# Nanobody substitutions against a Microbacterium helix-turn-helix protein

The target is a helix-turn-helix domain-containing protein from an unclassified Microbacterium.

Target sequence: MPSRVLALVAEQLRAFRNAGGFSQEEMAEKIDCSIPTYRCLEQATPDPTHIPDPKLSTLMRVLHTLDLDEALLDALKGIDSTERPLDGEAG

Starting nanobody, numbered sequentially along the chain: QVQLVESGGGLVQAGGSLRLSCAASGFTRSILRMYWYRQAPGKEREWVAAISVLSGITRYADSVKGRFTISRDNAKNTVYLQMNSLKPEDTAVYYCNVETFVGRGGTRNYWGQGTQVTVSA

Here is the predicted structure of the unmutated complex.
Amino acid sequence: MPSRVLALVAEQLRAFRNAGGFSQEEMAEKIDCSIPTYRCLEQATPDPTHIPDPKLSTLMRVLHTLDLDEALLDALKGIDSTERPLDGEAG
Amino acid sequence: QVQLVESGGGLVQAGGSLRLSCAASGFTRSILRMYWYRQAPGKEREWVAAISVLSGITRYADSVKGRFTISRDNAKNTVYLQMNSLKPEDTAVYYCNVETFVGRGGTRNYWGQGTQVTVSA
């Protein structure tokens, strides 16, 4: 569900900002989005009725900043495998 | 001025250890991540390890996991690569790379000049 993914990203954004001592304005500058857009991303919850709608480029910059683009790449490589095991192991 | 000063390269026998250092200075904006890359003769430069400055999260290429450790000195903006159980295939020029924020939502990577690591059989 998109809301669950963005809620986890929001948790990571809050942790990143707190660790650096950054304001929300500074975070918006770093990822190149408006302050309202940044607040929406940072405040995302698992509620499926409130899904942030960022530009793809903004989301990609967020994922890169958070070091989550590597995990996304690994997951996509696993989907592309035609020999993925069917033995019931969940990742 | 941005400066990256690498050290610790050299010649070592297989199974040996080396520790590389890279001192970063002159950065006026927040450093996001620090990296080690390497380039063997006749091959493309490849990523080896990364450390995220704020979180301390580390990542490694599969070929070095369990043998190499990246670390950082919080006080000095210095990144290290501890290389253990070295193999001849680890022979390469090792490059420090620092990724820093720039204005308008971008980052920029700065490269060191590299340090040679040679692992003899």

Every structure and outcome here is a computed prediction, and none rests on a measurement.

## Design 1: R33T

In the starting nanobody, the initial parent sequence, CDR1 Arg33 lies against target Asp67 in a salt bridge and hydrogen-bonds to the backbone of target His64. With threonine, predicted binding is much weaker. No reliable pose emerges, probably because a short, neutral side chain replaces neither the reach nor the charge of arginine.

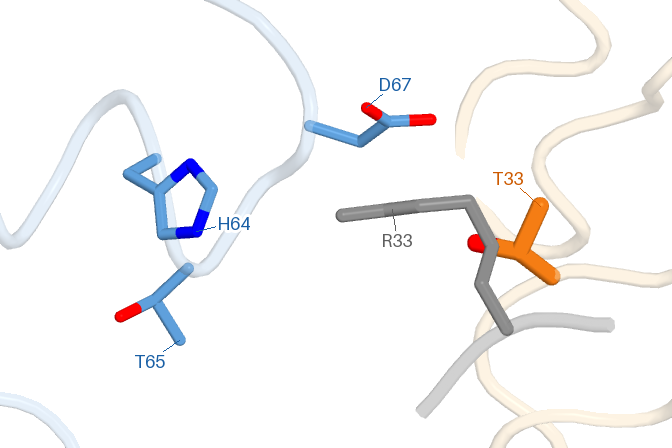
R33T beside target His64, Thr65 and Asp67, with the old side chain gray, the new one orange and target residues blue. These views use one predicted model apiece and draw its polar contacts as dashes; the text goes by what most predictions agree on, which may be fewer bonds.

## Design 2: L32G

Leu32 in CDR1 rests against target Phe16 and Thr65. Replacing it with glycine is predicted to be very harmful. The nanobody's placement becomes uncertain, plausibly because glycine removes nonpolar packing and loosens the loop.

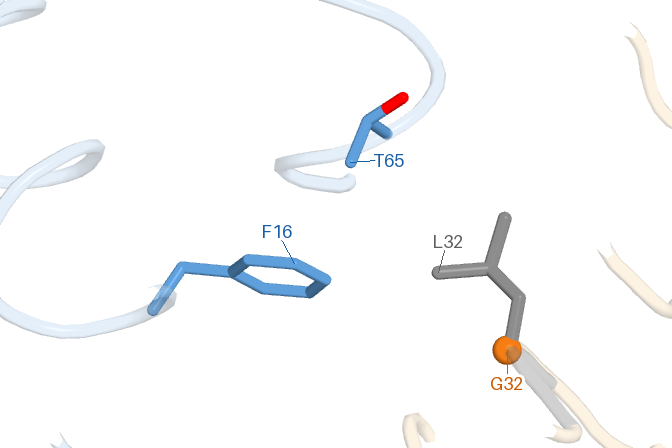
L32G overlaid on the parent pose, with target Phe16 and Thr65.

## Design 3: S30M

CDR1 Ser30 only grazes target Phe22 and Lys30. The modelled interface deteriorates sharply with methionine. New contacts cannot be assigned with confidence, but the longer, nonpolar chain may fit poorly where a small polar group sat.

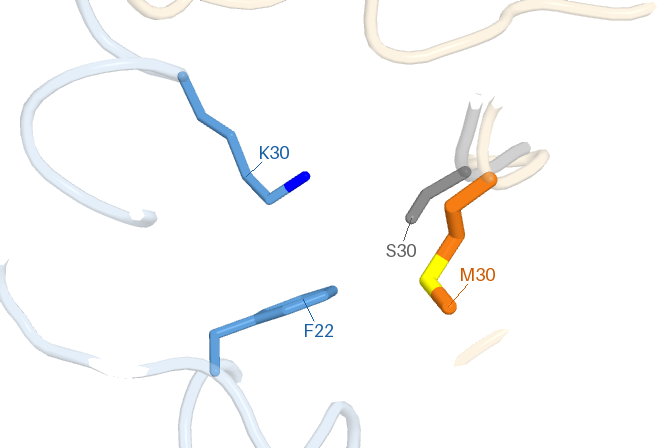
S30M overlaid on the parent pose, with target Phe22 and Lys30.

## Design 4: R59K

Arg59 in CDR2 lies against target Glu70. Lysine makes predicted binding far weaker and leaves no dependable pose. Since the positive charge is retained, the length or flat guanidinium group of arginine may be what matters.

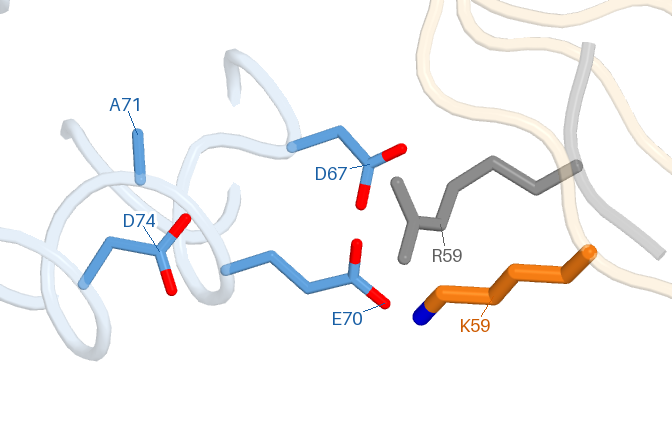
R59K with target Asp67, Glu70, Ala71 and Asp74.

## Design 5: F101E

The ring of CDR3 Phe101 contacts target Phe16, Lys30 and Thr65. Glutamate is predicted to be harmful here. The binding geometry is unresolved; burying a carboxylate near target Phe16 probably costs more than any attraction to Lys30 returns.

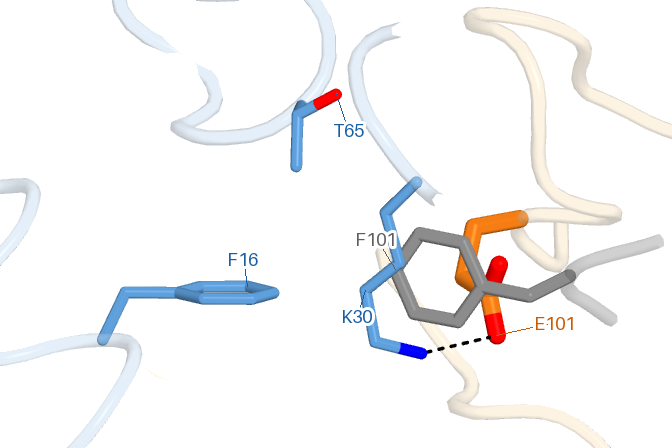
F101E with target Phe16, Lys30 and Thr65.

## Design 6: R33P

Proline replaces binder Arg33, the partner of target His64 and Asp67. The modelled interface deteriorates severely, and no convincing complex results. Proline cannot supply arginine's salt bridge or hydrogen bond, and its ring may also distort CDR1.

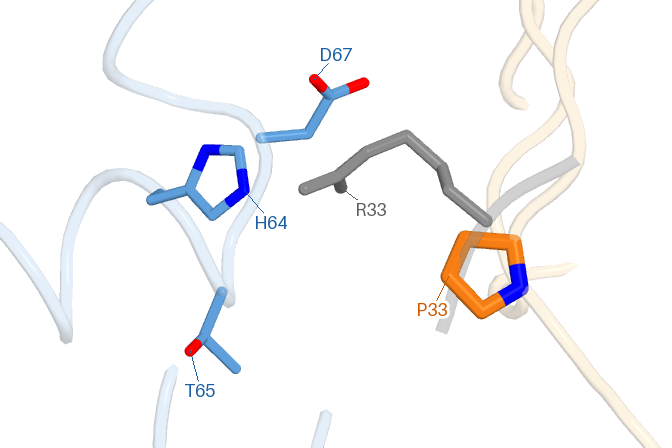
R33P placed on the parent pose, with target His64, Thr65 and Asp67.

## Design 7: R104P

CDR3 Arg104 makes only marginal contact with target Glu29 and Asp32. Predicted binding is much weaker with proline. No trustworthy pose is found, and such light contacts hardly explain the loss. Proline may bend the backbone so that neighbouring Gly105 cannot hydrogen-bond to the target, and losing a positive charge near acidic residues could contribute.

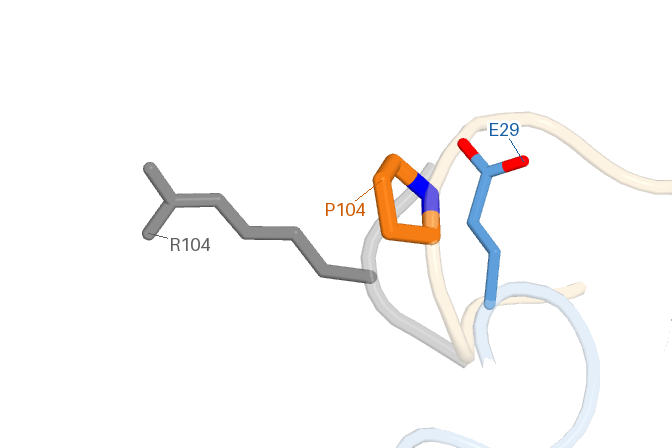
R104P placed on the parent pose, with target Glu29.

## Design 8: G105Y

Gly105 in CDR3 shares a main-chain hydrogen bond with target Glu29. Tyrosine is predicted to be very harmful, leaving the docking uncertain. This close approach of the backbones probably needs glycine's small size or conformational freedom.

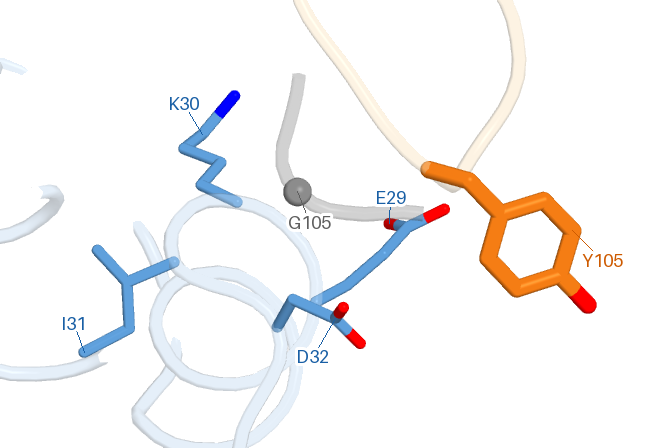
G105Y overlaid on the parent pose, with target Glu29, Lys30, Ile31 and Asp32.

## Design 9: R33E

This substitution reverses the charge of binder Arg33, which engages target His64 and Asp67. Predicted binding is far weaker, with no well-defined pose. Repulsion from Asp67 is plausible, but neutral threonine and proline also fare badly, so the loss of arginine is the likely common cause.

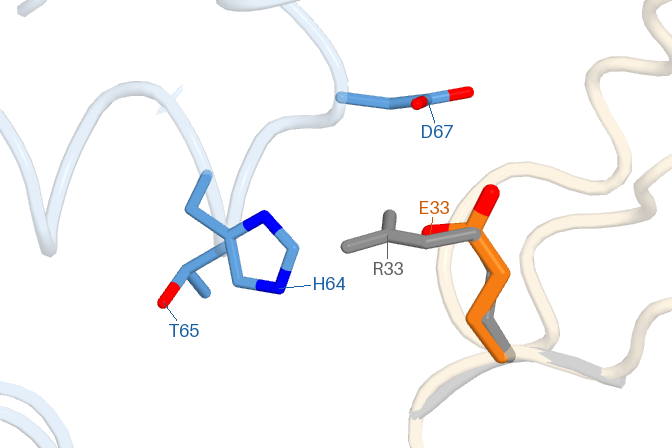
R33E superposed on the parent pose, with target His64, Thr65 and Asp67.

## Design 10: F101Q

Glutamine takes the place of binder Phe101 against target Phe16, Lys30 and Thr65. The modelled interface deteriorates greatly, and its contacts cannot be read reliably. As both glutamine and glutamate lose ground, the missing nonpolar ring is a likelier explanation than charge alone.

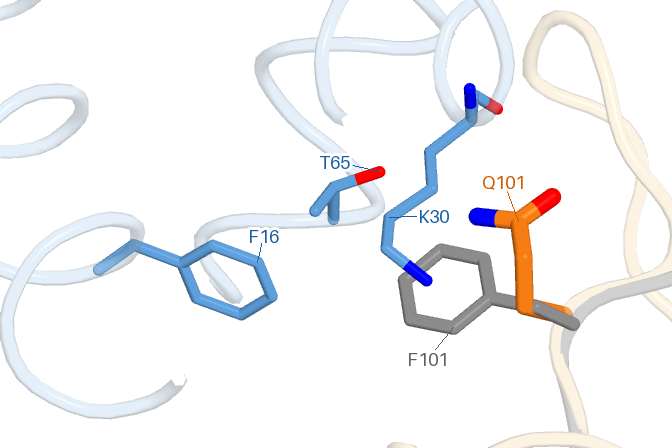
F101Q superposed on the parent pose, with target Phe16, Lys30 and Thr65.

## Design 11: S30R

Binder Ser30, at the fringe of target Phe22 and Lys30, becomes arginine. The substitution is predicted to be very harmful, so the starting nanobody remains the parent sequence. No credible pose emerges. As with methionine, length may be the problem, perhaps compounded by repulsion from target Lys30.

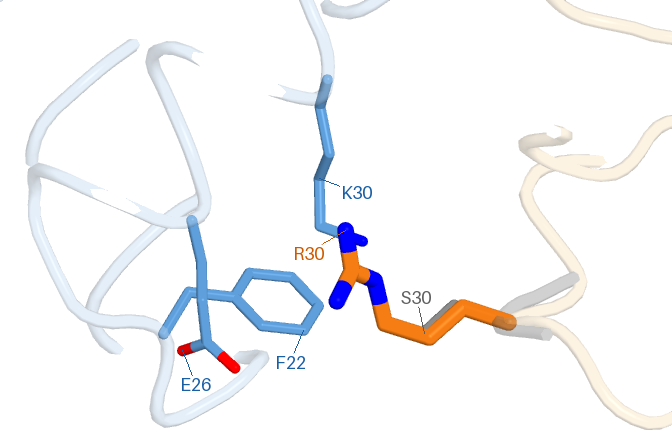
S30R placed on the parent pose, with target Phe22, Glu26 and Lys30.

## Design 12: S52N

Ser52 in CDR2 hydrogen-bonds to target Asp67. With asparagine, predicted binding is stronger, and S52N enters the parent sequence. Asn52 keeps that bond, rests against Asp67 and adds a hydrogen bond to the backbone of target Thr65. Its longer amide side chain appears to bridge partners that serine cannot span. The gain comes even though binder Leu54 loses contact with target Ala19 and Gly20.

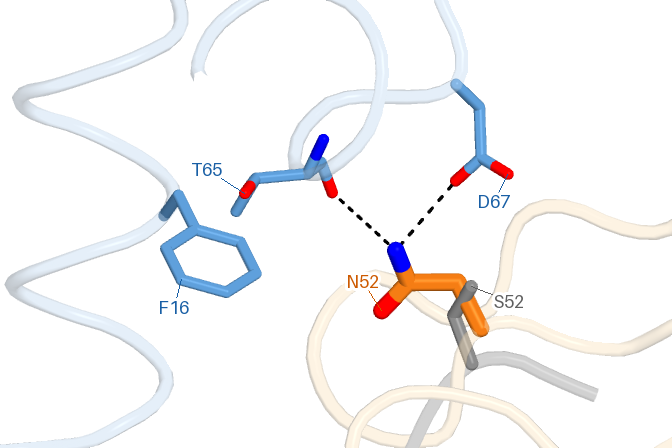
S52N with target Phe16, Thr65 and Asp67.

## Design 13: R33T

In the parent sequence carrying S52N, Arg33 forms a salt bridge with target Asp67 and lies against target His64, hydrogen-bonding to its backbone and side chain. Threonine again makes predicted binding much weaker, with no reliable placement. Asn52 apparently cannot compensate, although it too engages Asp67.

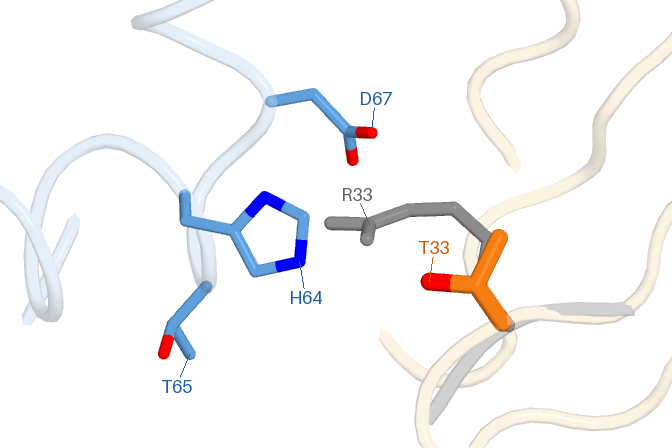
R33T overlaid on the parent pose, with target His64, Thr65 and Asp67.

## Design 14: R104K

Binder Arg104 now forms a salt bridge with target Asp32. Lysine is predicted to be harmless but brings no clear gain, and it is not carried forward. Lys104 makes a main-chain hydrogen bond with target Glu29 instead of the salt bridge. Together with R104P, this suggests that backbone geometry or general positive charge matters more than that particular ion pair.

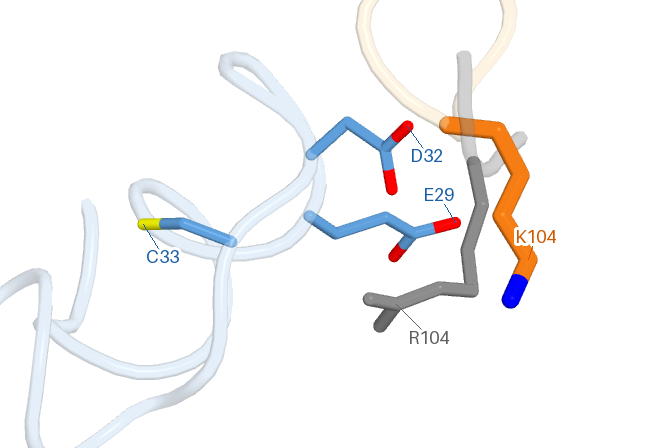
R104K with target Glu29, Asp32 and Cys33.

## Design 15: S30N

In the current parent sequence, Ser30 sits against target Phe22. The modelled interface improves with asparagine, and S30N is kept alongside S52N. Asn30 retains the Phe22 contact and gains a hydrogen bond to target Lys30. A compact, neutral amide can accept a bond from lysine, probably without the crowding that methionine or arginine would cause.

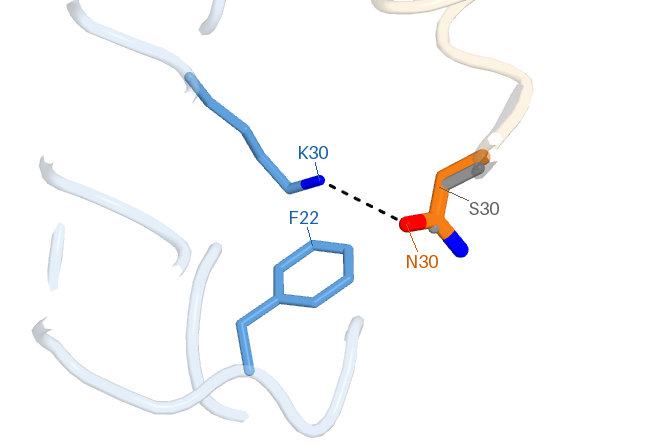
S30N with target Phe22 and Lys30.

## Design 16: L54I

CDR2 Leu54 contacts target Phe16 and Phe22. Isoleucine is predicted to be helpful and joins the parent sequence. Ile54 keeps the aromatic contacts and restores the one with target Ala19 that was lost with S52N. The side chains are isomers, so the benefit likely comes from shape, with branching nearer the backbone suiting this nonpolar patch.

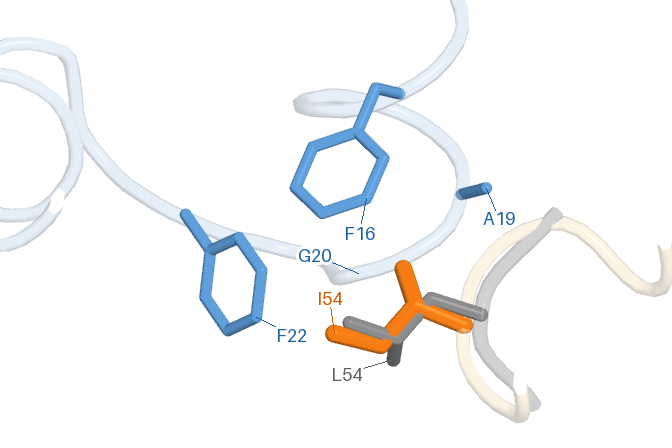
L54I with target Phe16, Ala19, Gly20 and Phe22.

## The resulting nanobody

The best design combines S30N, S52N and L54I. Its predicted binding is far stronger than that of the starting nanobody, and its interface is modelled with confidence.

Final sequence: QVQLVESGGGLVQAGGSLRLSCAASGFTRNILRMYWYRQAPGKEREWVAAINVISGITRYADSVKGRFTISRDNAKNTVYLQMNSLKPEDTAVYYCNVETFVGRGGTRNYWGQGTQVTVSA

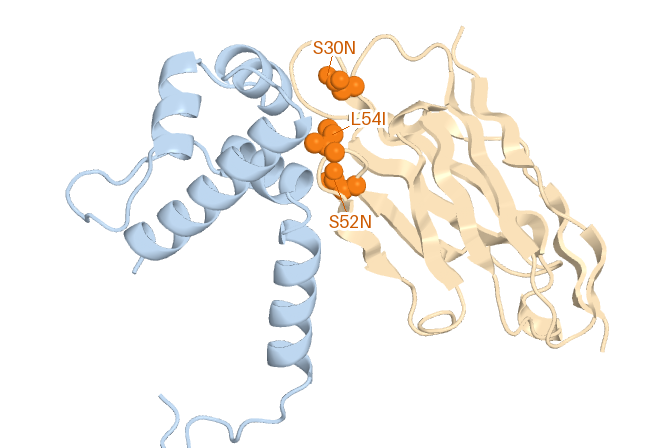
The whole final complex, with the target pale blue, the binder pale orange and the S30N, S52N and L54I side chains as orange spheres.

## What this target wants from a binder

Around target His64, Thr65 and Asp67, the predictions favor arginine at binder position 33 and asparagine at 52, which bond to both backbone and side-chain groups. Beside target Glu70, they prefer arginine to lysine at 59.

The surface around target Phe16 suits nonpolar side chains: binder Leu32, Ile54 and Phe101, the last contacting only target Lys30 in the final model. Position 30 does best with a compact hydrogen-bond acceptor, and Gly105 allows backbone pairing with target Glu29. Binder Arg29, Ile57 and Glu99 contact target Glu29, Asp67 and His64 respectively, but their importance is untested.

The predictions argue against replacing Arg33, stripping the side chain from 32, or placing polar groups at 101, long chains at 30, proline at 104 or bulk at 105. They favor modest changes that keep a residue's existing contacts and extend it to a nearby partner.